Client: The target is a DUF2007 domain-containing protein from Robiginitomaculaceae: MKNILTTNNPATLNFAEAILTEAKIEYFVLDQNMSVLEPGIMIPRRLMVVDEDESAARRQLSLAGMERDLMAV

The starting minibinder is: PPPSPAERAAERALLERLLRLHRINLAATVAKYYQMYLKRRRRAAAAGGGDPEAERAVRTIARALKEIIEDNAQIGRNIIEKIKQQ

Modelled complex:
């Protein structure tokens, strides 16, 4: 498993999820509960893919303007 | 070799679709957080200063909205810049 993006911003995460879903890349969000139970608290979450999908996932997110949001390799 | 005119047109169309998706996603997230803000603001107003947790939640959600908008505005600008390069 590779962590390709960590963010506390729910719009950033939701956009990344939509990109990977459209590209048919399976992803997982780890280590964090959604902040829906704690109003306004933005808790960091990790966007994970299997090792074999890392390059493809990073390419899709970069095309969508998210290069600066990606974890460094 | 450099991309063909057809390849450039296809990438431009993709970027324009990504920009629309970005705007829809941001608007939905902002709307969700704005409703949370209004709910806590009404609770704080009803308590007349007697609910400091509601007042704190109002300030916390307001900061979250600002961060949501500012960070995602940069993503939108990044997509627009890529479109200009087509």
């Amino acid at each position: 498993m590779k962590n390709i993006l960590t963010t506390n911003n729910p719009a950033t995460l939701n956009f990344a999820e939509a990109i990977l879903t459209e590209a048919k890349i399976e992803y997982f969000v780890l280590d964090q509960n959604m902040s829906v139970l704690e109003p306004g608290i933005m808790i960091p979450r990790r966007l994970m893919v299997v090792d074999e999908d890392e390059s493809a996932a990073r390419r899709q997110l970069s095309l969508a303007g998210m290069e600066r949001d990606l974890m460094a390799v | 070799p450099p991309p063909s005119p057809a390849e450039r047109a296809a990438e431009r169309a993709l970027l324009e679709r990504l920009l629309r998706l970005h705007r829809i996603n941001l608007a939905a997230t902002v709307a969700k957080y704005y409703q949370m803000y209004l709910k806590r603001r009404r609770r704080a107003a009803a308590a007349g200063g007697g609910d400091p947790e509601a007042e704190r939640a109002v300030r916390t959600i307001a900061r979250a909205l600002k961060e949501i908008i500012e960070d995602n505005a940069q993503i939108g600008r990044n997509i627009i810049e890529k479109i200009k390069q087509q």

Consultant: Every structure and binding outcome here is a computer prediction, not a measurement.

Client: Does the swap R40Y make this design a weaker binder?

Consultant: No, a far stronger one is predicted. In the binder's first helix, R40 and Y40 both rest against target P39, though binder M36 loses that contact in the mutant. An aromatic face probably suits the proline ring better than a flexible, charged chain does. This mutant becomes the parent sequence.

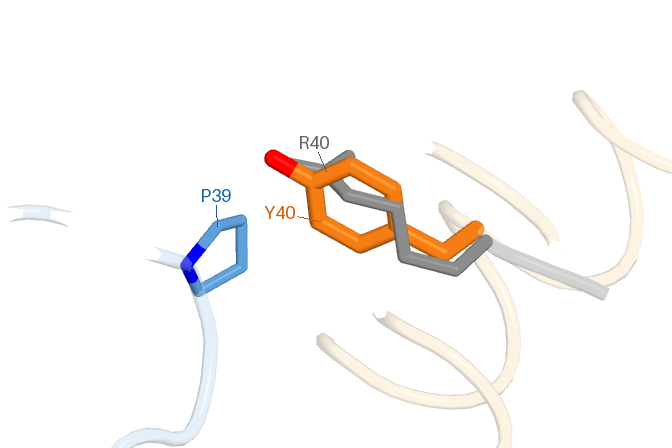
R40Y beside target P39, with the old side chain gray, the new one orange and target residues blue. In every panel, a dashed line is a polar contact in that particular model; the discussion ignores those that don't recur across predictions.

Client: Is Q74R favourable or unfavourable for binding?

Consultant: Favourable, by prediction. Q74, in the binder's second helix, has no steady partner, whereas arginine forms a salt bridge with target D69. That charge pair likely explains the gain, and Q74R joins R40Y in the parent sequence.

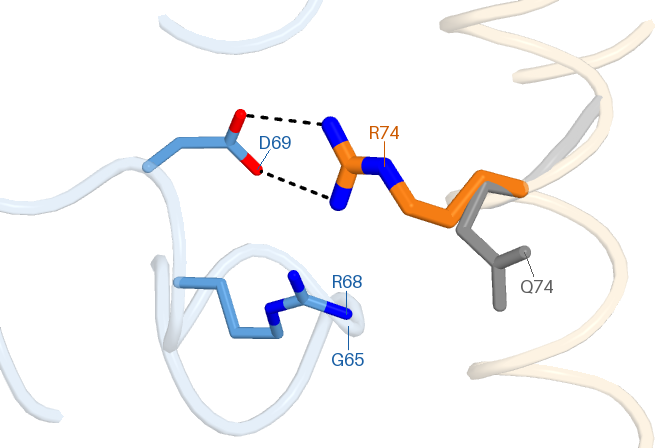
Q74R with target G65, R68 and D69.

Client: Does D71S leave binding intact?

Consultant: No, it impairs predicted binding. D71, in the second helix, hydrogen-bonds to target N9. Serine only grazes target N9 and T12, and is probably too short to keep the bond.

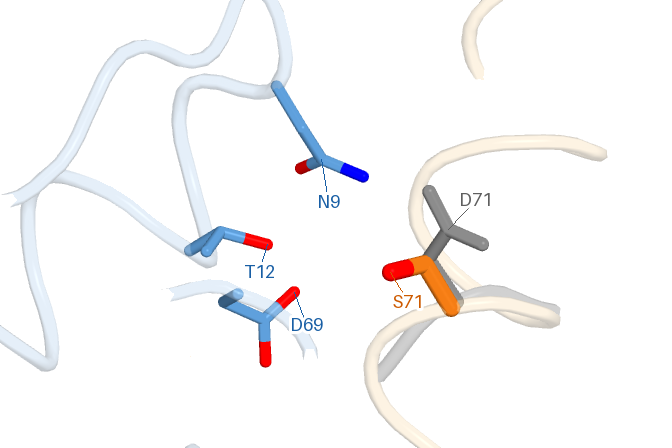
D71S with target N9, T12 and D69.

Client: Does H22S weaken the binder?

Consultant: Yes, it is predicted to be much weaker. Both side chains touch target F15 from the first helix, but serine presumably covers less of the ring. Binder E67 also loses its backbone hydrogen bond to target N9.

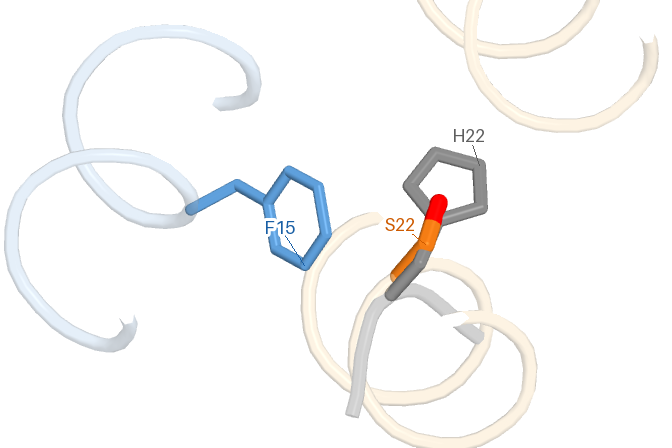
H22S beside target F15.

Client: Would you call R56P favourable or unfavourable?

Consultant: Strongly unfavourable in the model. Binder R56 only brushes target E38, and proline has no steady contact. Proline tends to disrupt helices, however, and a distorted second helix could explain why binder A57 leaves target P39 and binder D71 loses its bond to target N9.

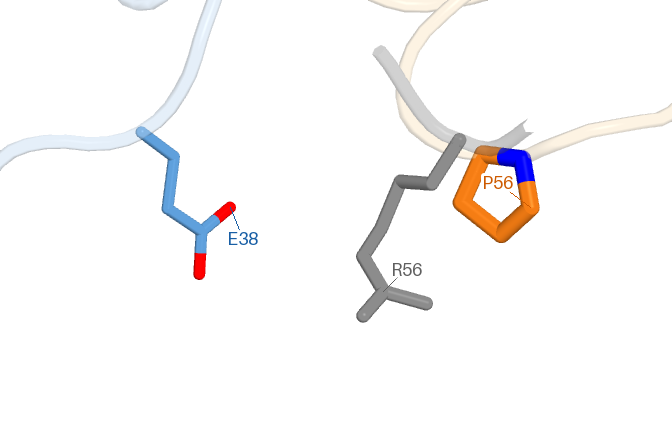
R56P beside target E38.

Client: Is binding preserved with I68V?

Consultant: No, it is expected to weaken. Valine still meets target P10 from the second helix, as isoleucine does, but binder T29 loses its contact with that proline. Removing one carbon may loosen the packing there.

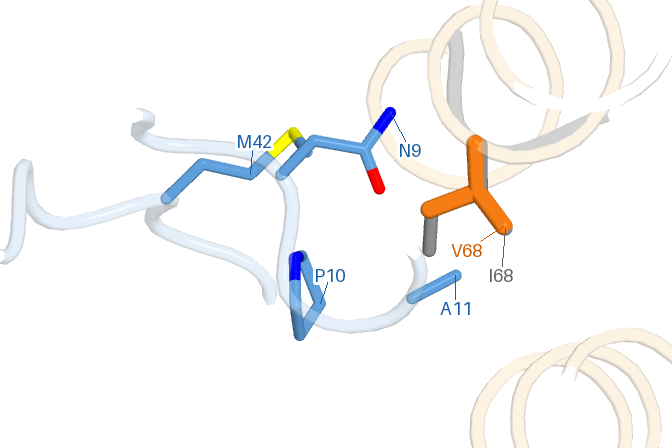
I68V with target N9, P10, A11 and M42.

Client: Does I79H make a weaker binder?

Consultant: Yes, far weaker by prediction. I79, in the second helix, lies against target F15 and A64. The mutant cannot be placed reliably, so its contacts are unknown, but a polar ring plausibly suits this hydrophobic patch poorly.

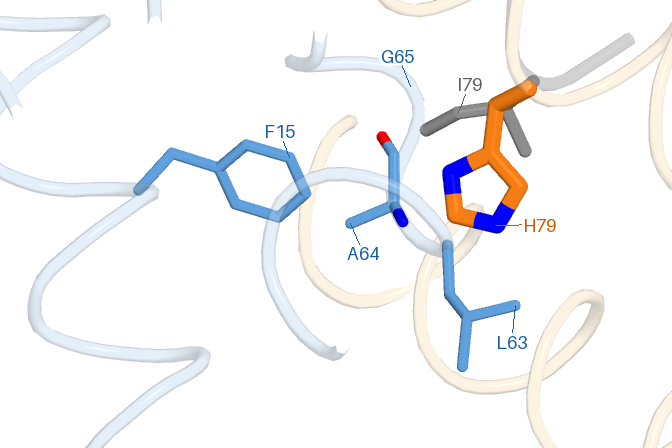
I79H with target F15, L63, A64 and G65.

Client: Tell me whether L21E is favourable or unfavourable.

Consultant: Very unfavourable, as computed. L21, in the first helix, covers target F15 and A18. No trustworthy bound arrangement emerges for the mutant; burying a charge against those nonpolar residues is the likely cost.

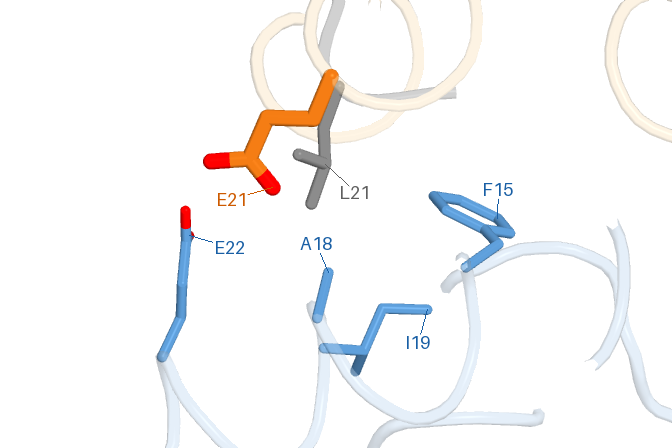
L21E laid onto the parent's pose, with target F15, A18, I19 and E22.

Client: Does L21F leave binding intact?

Consultant: No, predicted binding falls sharply. Phenylalanine keeps leucine's contacts with target F15 and A18, but binder L18 comes off target L63. Together with L21E, this suggests that the position needs leucine's size and shape as well as its hydrophobicity.

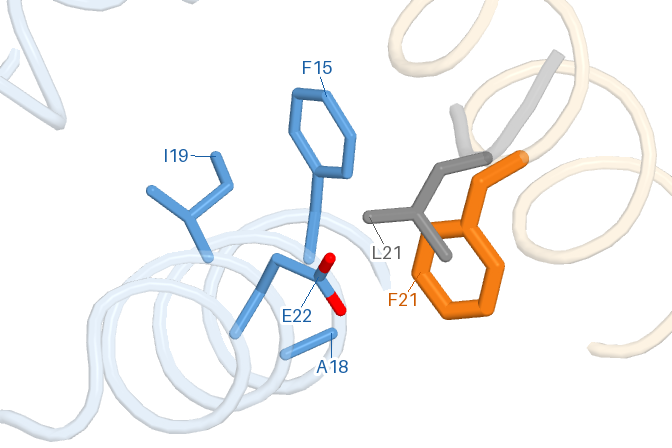
L21F with target F15, A18, I19 and E22.

Client: Is the N25M mutant a weaker binder?

Consultant: No, predicted binding is about the same. N25, in the first helix, hydrogen-bonds to the backbone of target A11 and touches target N14 and F15. Methionine trades the bond for contact with target A18, while binder L21 loses A18 and binder L18 loses target L63. Gains and losses may cancel, and the parent sequence keeps N25.

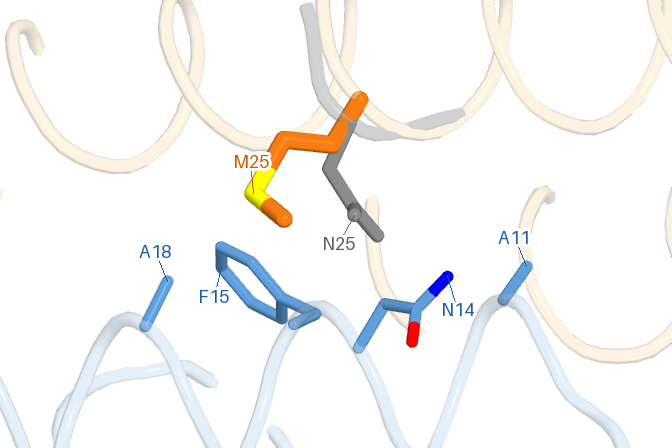
N25M with target A11, N14, F15 and A18.

Client: Is I68D favourable or unfavourable?

Consultant: Highly unfavourable in the prediction. Aspartate keeps the contact with target P10, adds target N9 and hydrogen-bonds to target A11 and T12, while binder T29 gains a bond to target N14. But binder E67 loses target N9 and M42, and binder L18 loses target L63. The new bonds probably cannot repay those losses and the burial of a charge. As with I68V, isoleucine's full nonpolar bulk seems to matter.

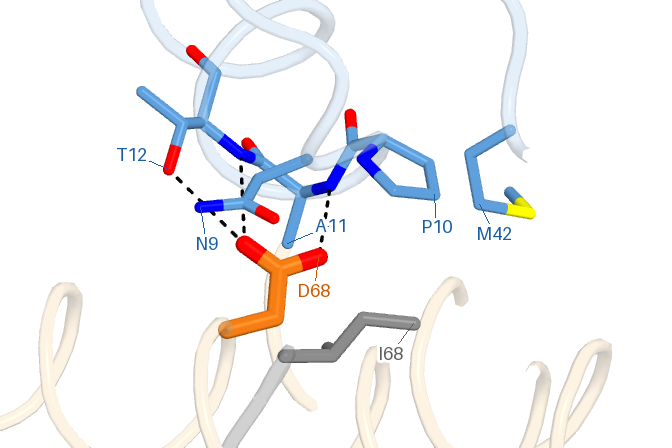
I68D with target N9, P10, A11, T12 and M42.

Client: Does binding hold up with K82M?

Consultant: No, modelled binding is badly impaired. K82, late in the second helix, leans on target L63 and forms a salt bridge with target E67. Methionine merely skims target S62, L63 and G65. Binder L18 also loses target L63, and binder D71 its bond to target N9. The missing charge is a likely cause.

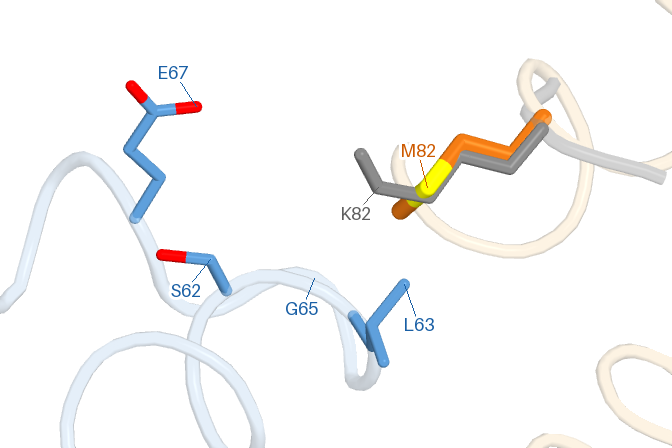
K82M with target S62, L63, G65 and E67.

Client: Does A64L in the binder weaken binding?

Consultant: Yes, greatly, according to the prediction. This second-helix alanine sits against target M42. Leucine reaches target P10 too, but binder L18, T60 and E67 lose target L63, I41 and M42, respectively. The larger side chain may wedge the surfaces apart.

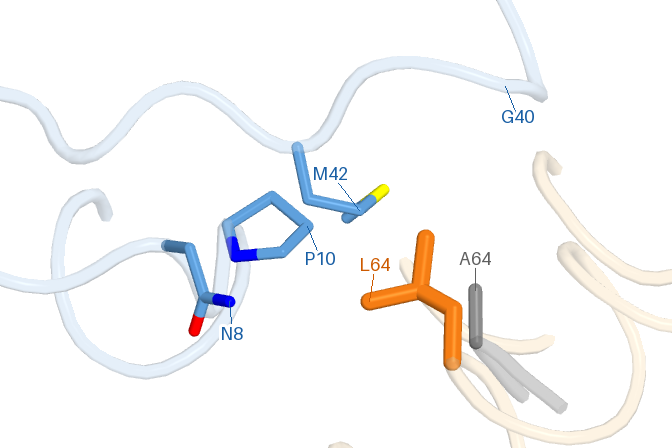
Binder A64L with target N8, P10, G40 and M42.

Client: State whether A57E is favourable or unfavourable.

Consultant: Unfavourable, as modelled. A57, in the second helix, touches target P39. Glutamate instead puts a negative charge near target E38, and the two probably repel.

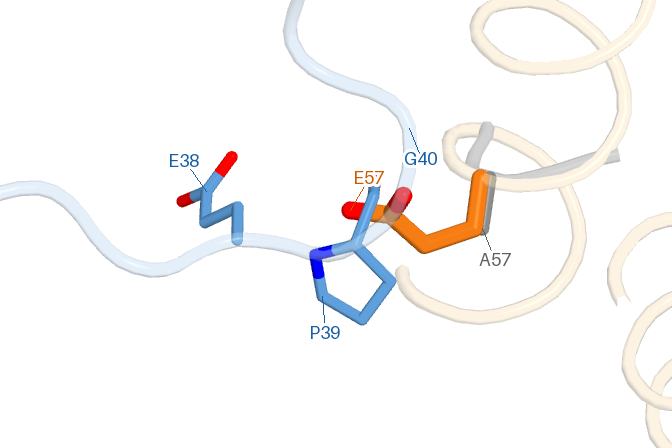
A57E with target E38, P39 and G40.

Client: Does R17L leave binding intact?

Consultant: No, a large loss is predicted. R17, in the first helix, forms a salt bridge with target E22, which leucine cannot do. That pairing may help position the helix, though the mutant's placement is too uncertain to read contacts from.

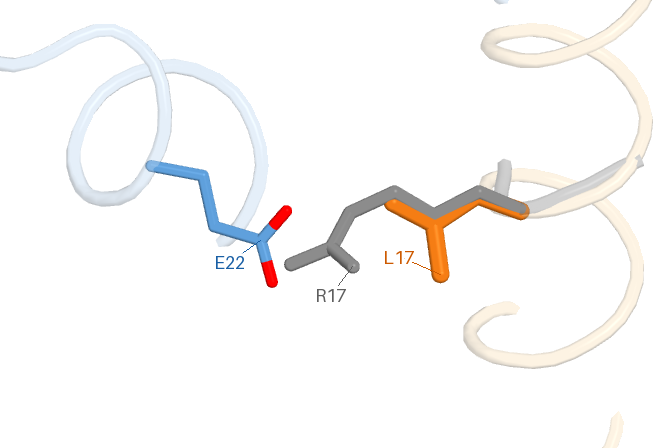
R17L laid onto the parent's pose, with target E22.

Client: Does the N78H swap make a weaker binder?

Consultant: Yes, weaker by prediction. N78, in the second helix, hydrogen-bonds to the backbone of target G65. Histidine still touches G65 but bonds to the backbone of target L63 instead. Binder R74 gains contact with target R68, while binder K82 loses target L63 and its salt bridge to target E67, which may be the greater cost.

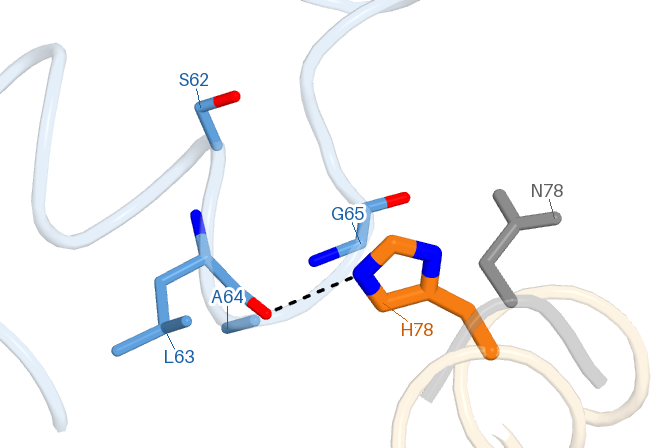
N78H with target S62, L63, A64 and G65.

Client: Which design ranks best overall?

Consultant: The one carrying R40Y and Q74R, which has a confidently modelled interface and is predicted to bind far better than the start: PPPSPAERAAERALLERLLRLHRINLAATVAKYYQMYLKYRRRAAAAGGGDPEAERAVRTIARALKEIIEDNARIGRNIIEKIKQQ

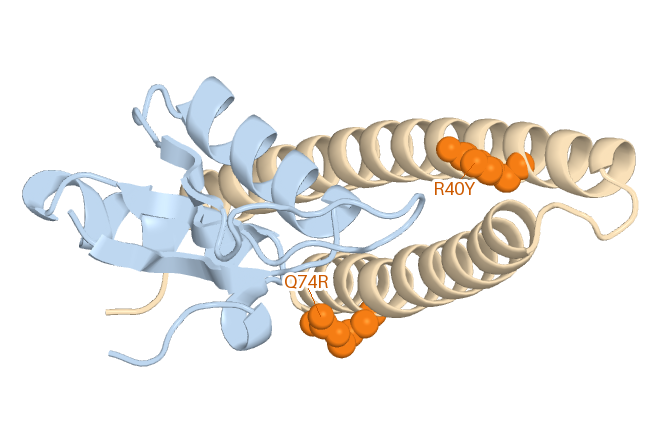
The whole final complex, with the target pale blue, the binder pale orange and binder Y40 and R74 as orange spheres.

Client: What does this target want from a binder?

Consultant: The predictions favour two helices with closely fitted, mostly nonpolar side chains. Binder L21, H22 and I79 gather around target F15, binder I68 covers target P10, and a small alanine at binder position 64 fits against target M42. At target P39, they favour tyrosine over arginine at binder position 40.

Around that packing, they favour positive charges at binder R17, R74 and K82, facing target E22, D69 and E67, respectively. They also favour hydrogen bonds from binder D71 to target N9 and from binder N78 to the backbone of target G65. Binder position 25 accepts asparagine or methionine.

On the binder, the predictions argue against charged or polar replacements at 21, 68 and 79, extra bulk at 21, 64 and 78, and smaller side chains at 22, 68 and 71. They also disfavour an acid near target E38 and a proline at 56 in the binder's second helix. Added contacts are no guarantee of better predicted binding when existing ones are lost.